# A minibinder against a bacterial transcriptional repressor

An arginine on a loop marks out this site on a bacterial transcriptional repressor. Nearby lie a loop asparagine and a helical stretch carrying serine, threonine and two more arginines. A 70-residue minibinder meets this polar, positively charged surface with three β-strands.

Target sequence: MTIETIYETIKSKGKRLSKARKAIIEILFQSPCLLSTSDIIIKLKARKIQPNRSTMYRELLFLAKNNIITKETIAEKDYFELPTDHHHHLVCTGCNTIKKVVIGRHLQKEEKQLEKDNEFVITNHSIEFFGLCRNCRKV

Starting binder: GEEEEYEYSYKFKDEYGNDIDIEIDIYIEDDKKGEPYAEIYIYIFTEKPTYKFDIIYYPDEGIKSLRISV

Predicted starting complex, target first:
């Protein structure tokens, strides 16, 4: 997947590539991890881009609704990433640190069984594990 | 034509001292037929409520669409 493919997808939907929209996509494309709205704002500011609060809301909603990014709500806070292969998260309940983990193979079988048993098409899933990181688990 | 974007943000107080934030976002581009138009978003943040205005404007027609929500 390339950033040009993402831009072509947006254009194919008849939608504009605004300055903020492009910058948010670039930030998420370059990020190895989930980013909160605050993280994105900080990275935009580093690029000399400070969009209105309403612009951030509209752009993130647009990108998520069109499956260009994935929105995750963890501990009542929204995080965003580009769609990737089967990535799941360990969430520290002490400091809210989020760590990507891979569980891929077992879920394919479970998803197929769920689709069959429920006459359902699964288009997405997310698995979060809540616990304490090394720093927060100390006695 | 070329795509243009304008953003404005204003902060002031009403006559009772309540905060009012106004954000205006303007996008200018050509439609599918090549005609220039603007999408205008005006959000007025008060303590309660937030007023939202979504406007489609064409120079020869004026406001073609107006959506108001709270």

All structures and changes in binding described here are computed, and none has been measured. Each step mutates the parent sequence, meaning the best design so far, and is judged against it.

## Step 1. Y43L

With Y43L, predicted binding deteriorates relative to the parent sequence. Binder Tyr43, on strand 3, rests against target Ser54 and Arg58. With leucine, no reliable arrangement of the complex emerges. A flat ring can lie along an arginine side chain, and the shorter, branched leucine may be unable to cover the same surface. Tyr43 stays.

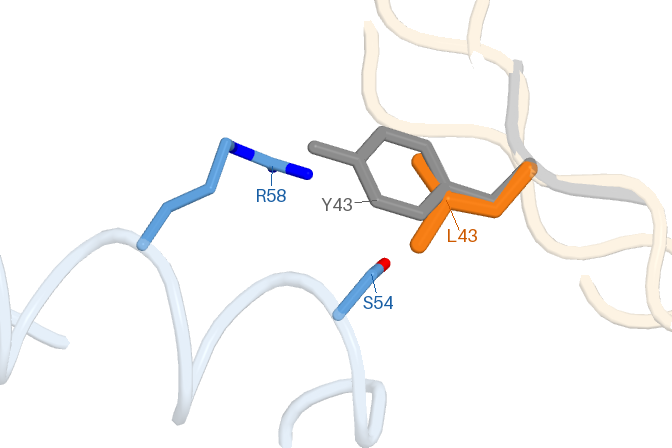
Y43L overlaid on the parent pose, with the old side chain gray, the new one orange, and target Ser54 and Arg58 blue. Throughout, dashed lines are the polar contacts of just the one model drawn; the text follows the consensus of the predictions, so the two can differ.

## Step 2. E5I and Y43S

Together, E5I and Y43S are predicted to disfavor complex formation. Binder Glu5, on strand 1, lies against target Ser18 and Lys19 and hydrogen-bonds to the Lys19 backbone. Isoleucine cannot make that bond, while serine at position 43 removes the ring from Ser54 and Arg58. The binder's placement becomes uncertain. Either mutation could be responsible, and both are dropped.

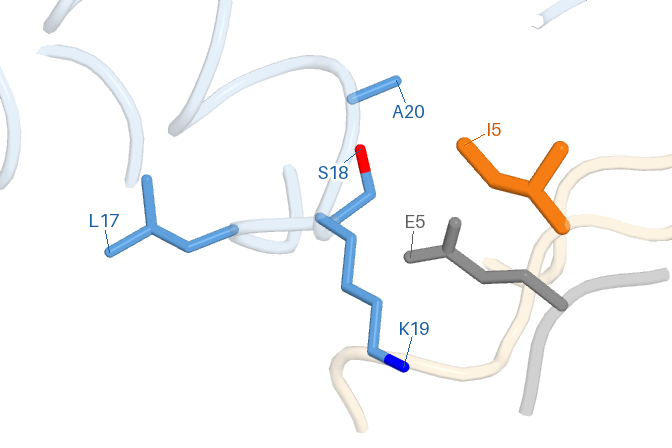
E5I beside target Leu17, Ser18, Lys19 and Ala20.

## Step 3. E5W

Modelled with the target, the E5W variant seems a weaker binder, and it finds no well-defined pose. Tryptophan offers more surface to target Ser18 and Lys19 but lacks the carboxylate that bonds to the backbone. Bulk apparently cannot replace that interaction, so Glu5 remains.

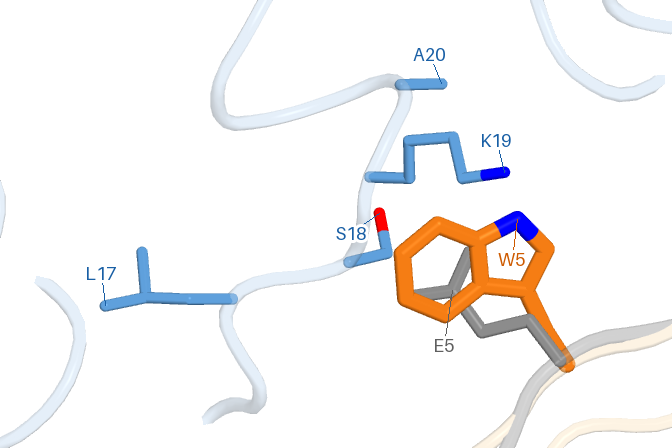
E5W overlaid on the parent pose near target Ser18 and Lys19.

## Step 4. F45Y

Compared with the parent sequence, the binder carrying F45Y shows essentially no change in predicted affinity. On strand 3, either ring leans on target Arg53, and the new hydroxyl adds a hydrogen bond to the Ser54 backbone. Such a bond may merely repay the cost of taking both partners out of water. Phe45 is retained.

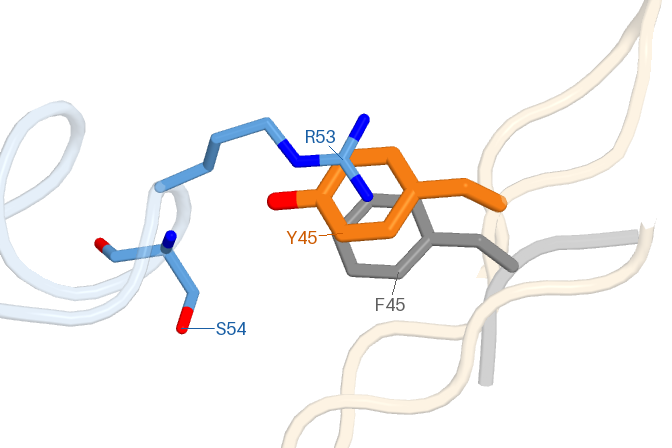
F45Y beside target Arg53 and Ser54.

## Step 5. D25R

For binding to the target, D25R is computed to be detrimental. Binder Asp25, on strand 2, hydrogen-bonds to target Asn52, Ser54 and Thr55 and forms a salt bridge with Arg58. The arginine variant cannot be placed with confidence and is discarded. Its long, positive side chain plausibly crowds this spot and repels Arg58.

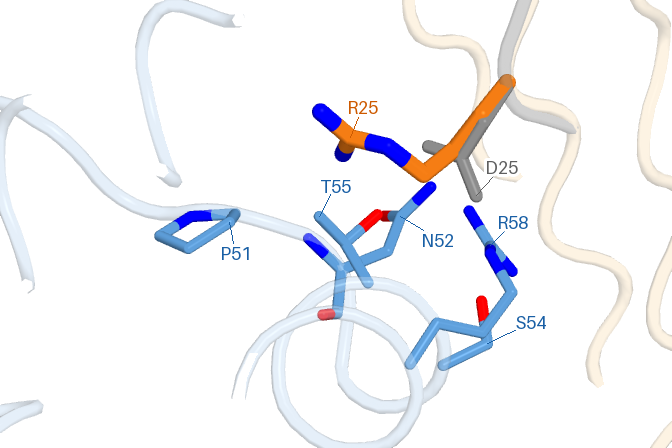
D25R overlaid on the parent pose among target Asn52, Ser54, Thr55 and Arg58.

## Step 6. E5D

Carrying E5D, the design is expected to bind more weakly than the parent sequence. Aspartate keeps the charge but is one methylene shorter, and the complex no longer has a dependable pose. Glu5, which stays, probably needs its full length to reach the backbone of target Lys19.

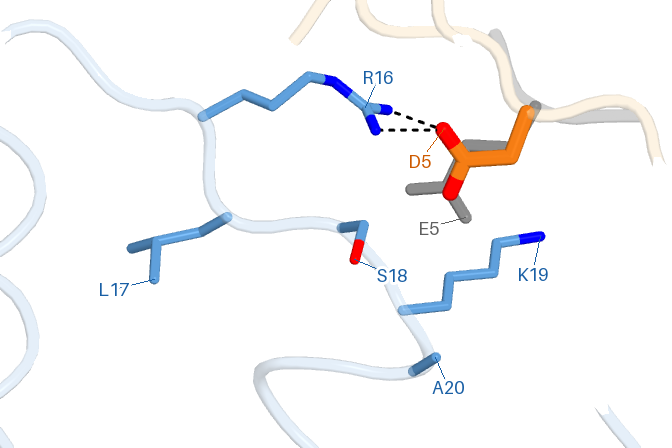
E5D beside the target segment from Arg16 to Ala20.

## Step 7. E7D

With E7D, predicted binding improves. Binder Glu7, on strand 1, hydrogen-bonds to target Thr55 and the Asn52 backbone, whereas Asp7 only grazes Gln50 and Asn52. Binder Asp25 also loses its packing against Asn52 and its bond to Ser54, and binder Glu29 its packing against target Arg16. These losses do not explain the gain. Asp7 enters the parent sequence.

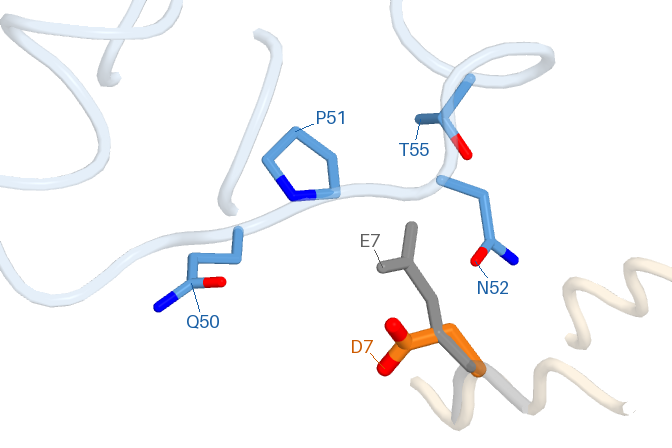
E7D beside target Gln50, Pro51, Asn52 and Thr55.

## Step 8. D7E and E39D

In the model, D7E with E39D leaves complex formation about as favorable as before. The restored Glu7 makes only glancing contact around target Asn52. On strand 3, Asp39 keeps the salt bridge that Glu39 makes with target Arg16 and also packs against it, as binder Glu29 now does again. Opposing effects may cancel, though this step cannot separate them. Neither mutation is kept.

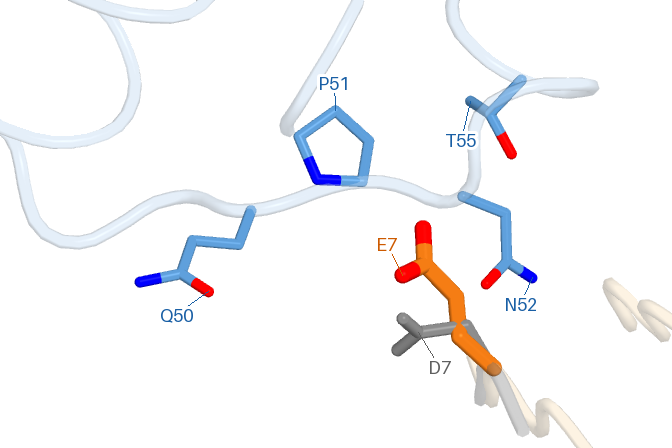
D7E beside target Gln50, Pro51, Asn52 and Thr55.

## Step 9. Y27P

The modelled Y27P variant appears to be a far weaker binder. Binder Tyr27, on strand 2, sits against target Arg16 and Ser18, and with proline no credible pose is found. Proline removes the aromatic ring and lacks the backbone NH used in strand pairing, so both interface and sheet may suffer. Tyr27 stays.

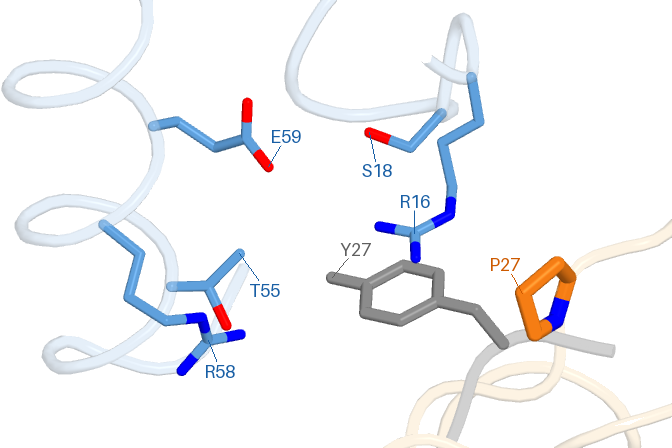
Y27P overlaid on the parent pose near target Arg16, Ser18 and Arg58.

## Step 10. E3Y

The binder carrying E3Y shows a gain in predicted affinity. Glu3, in a binder loop, has no lasting contact with the target, but Tyr3 settles against target Arg16. That arginine already has acidic partners, and a ring probably complements them by covering its exposed surface. Tyr3 is carried forward.

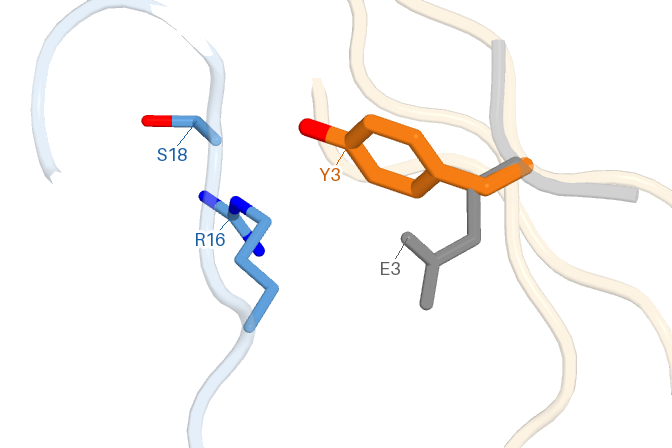
E3Y beside target Arg16 and Ser18.

## Step 11. Y27R

Y27R is predicted to be severely detrimental to binding. The ring that meets target Arg16 and Ser18 gives way to a positive side chain, and the pose becomes unreliable. Repulsion from the target's arginines could contribute, but losing the ring may be enough. The mutation is rejected.

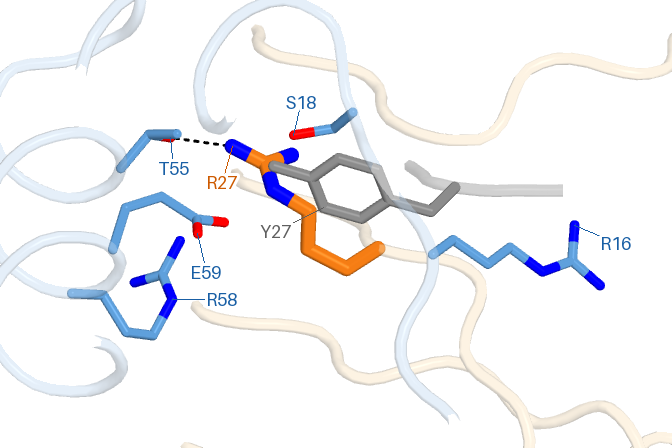
Y27R near target Arg16, Ser18, Thr55, Arg58 and Glu59.

## Step 12. D25A

Carrying D25A, the design is expected to bind more strongly than the parent sequence. Alanine gives up the hydrogen bonds to target Asn52 and Thr55 and the salt bridge to Arg58, and only brushes the latter two. Binder Asp21 and Glu23 lose their salt bridges to target Arg53, and binder Ile24 its backbone bond to Asn52.

In exchange, binder Asp7 now nestles against Asn52 and hydrogen-bonds to both its side chain and its backbone. A small, neutral residue at position 25 may let Asp7 engage while avoiding the cost of burying a charge, which would also fit the result with arginine. Ala25 joins the parent sequence.

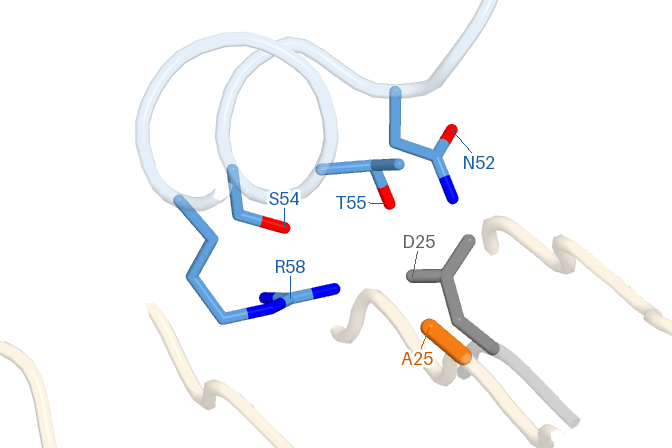
D25A among target Asn52, Ser54, Thr55 and Arg58.

## Step 13. Y3E

With the reversion Y3E, predicted binding deteriorates. Tyr3 lies against target Arg16, whereas glutamate finds no stable partner despite its complementary charge. This supports the reading that the loop position contributes through packing, and Tyr3 remains.

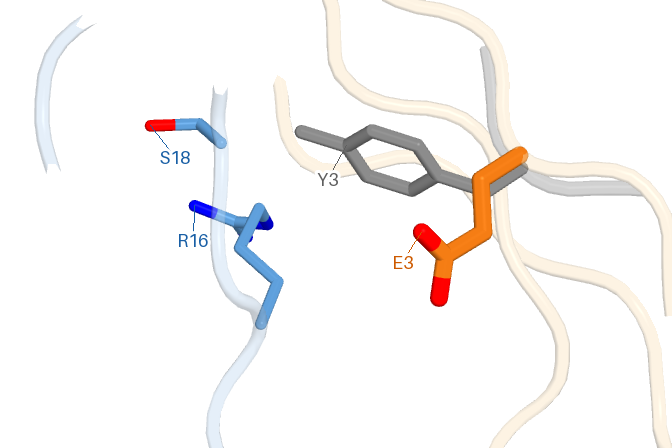
Y3E beside target Arg16 and Ser18.

## Step 14. Y27S

Y27S is predicted to disfavor complex formation strongly. Serine loses the tyrosine's contact with target Arg16, and the binder shifts. Binder Glu29 trades its packing against Arg16 for contacts with target Lys15, Arg21 and the Arg16 backbone, while Glu5 loses its bond to Lys19 and Asp7 its bond to the Asn52 side chain. Three very different replacements have now fared badly, suggesting that the ring helps seat the binder. Tyr27 is kept.

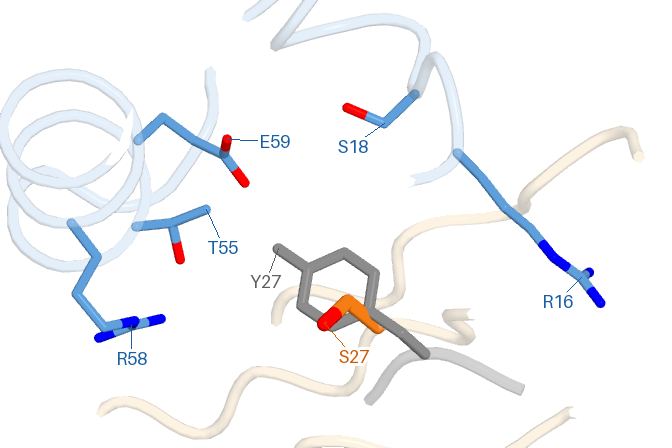
Y27S near target Arg16, Ser18, Thr55, Arg58 and Glu59.

## Step 15. S9K and E39Y

Modelled with the target, the variant with S9K and E39Y seems a much weaker binder, without a settled pose. Binder Ser9, on strand 1, only skims target Asn52, and Glu39 forms a salt bridge with Arg16. Adding a positive charge while removing a negative one probably suits this basic surface poorly, although the blame cannot be apportioned. Both are dropped.

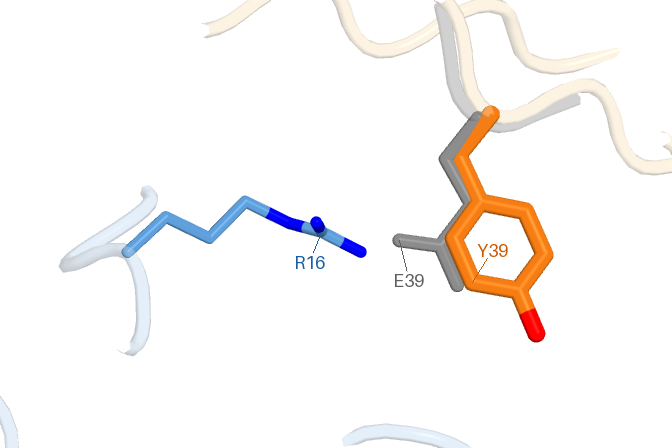
E39Y overlaid on the parent pose beside target Arg16.

## Step 16. R67K

The binder carrying R67K shows no appreciable change in computed affinity. Neither side chain at this strand 5 position holds a contact with the target, and the charge is conserved, which likely explains the indifference. Arg67 stays.

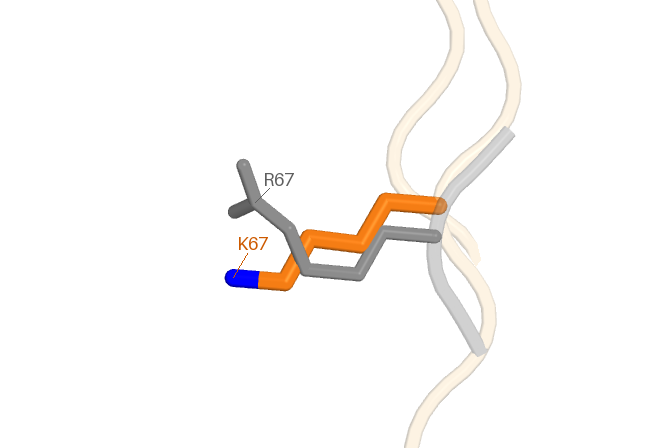
R67K, with no target residue close enough to draw.

## Step 17. D7S

For predicted binding, D7S is highly detrimental. In the parent sequence, Asp7 fits against target Asn52 and Thr55 and hydrogen-bonds to both, as well as to the Asn52 backbone. With serine, the binder's position is poorly defined. A short, neutral hydroxyl presumably cannot sustain the network of a carboxylate, and Asp7 is retained.

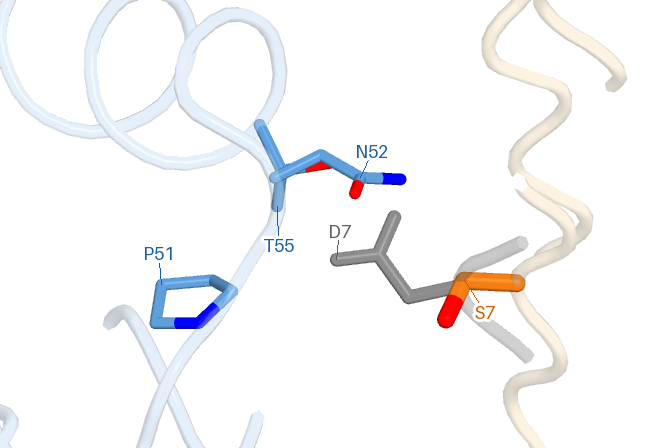
D7S overlaid on the parent pose near target Pro51, Asn52 and Thr55.

## Step 18. E39D and P49V

Carrying E39D and P49V, the design is expected to bind more strongly than the parent sequence. Asp39 preserves the salt bridge to target Arg16 and adds packing against it, as in step 8. Position 49, in a binder loop, makes no persistent target contact as either proline or valine. The closer fit at Arg16 is a plausible cause, but valine could act through the binder's fold, so neither earns sole credit. Both are kept.

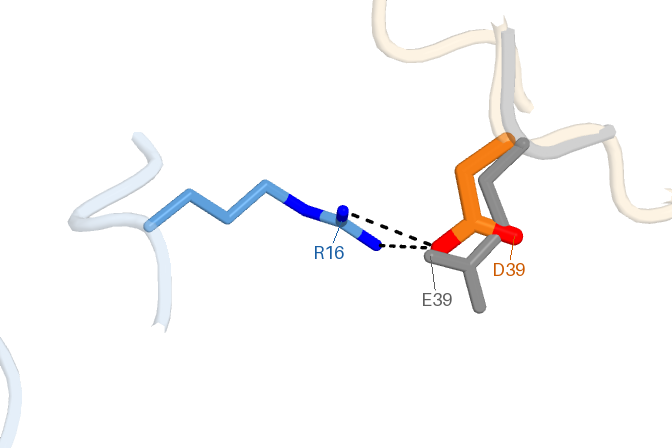
E39D beside target Arg16.

## What this target wants from a binder

The best design combines E3Y, E7D, D25A, E39D and P49V. It is predicted to bind far better than the starting binder, with a confidently modelled interface.

Final sequence: GEYEEYDYSYKFKDEYGNDIDIEIAIYIEDDKKGEPYADIYIYIFTEKVTYKFDIIYYPDEGIKSLRISV

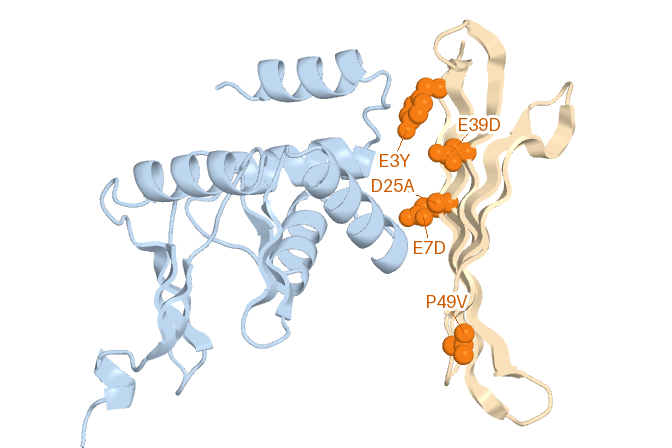
The final complex, with the target pale blue, the binder pale orange and the side chains that differ from the start as orange spheres.

The predictions favor surrounding target Arg16 with both rings and acids. Binder Tyr3 and Tyr27 supply packing, while Glu29 and Asp39 supply packing and salt bridges. Tyr27 tolerates none of the replacements tried.

Along strand 1, they favor carboxylates of particular lengths: glutamate at position 5 for the backbone of target Lys19, and aspartate at position 7 for Asn52 and Thr55. The backbone of binder Tyr8 also bonds to Asn52, and binder Glu23 bonds to Ser54. Against the target helix, Tyr41 and Tyr43 cover Arg58, and position 25 does best with a small alanine, even at the price of a salt bridge.

The predictions argue against removing the rings at positions 3, 27 and 43, shortening Glu5 or making it hydrophobic, and reducing Asp7 to serine. They also discourage new positive charges facing this arginine-rich site, since every variant that adds one is modelled as a weaker binder.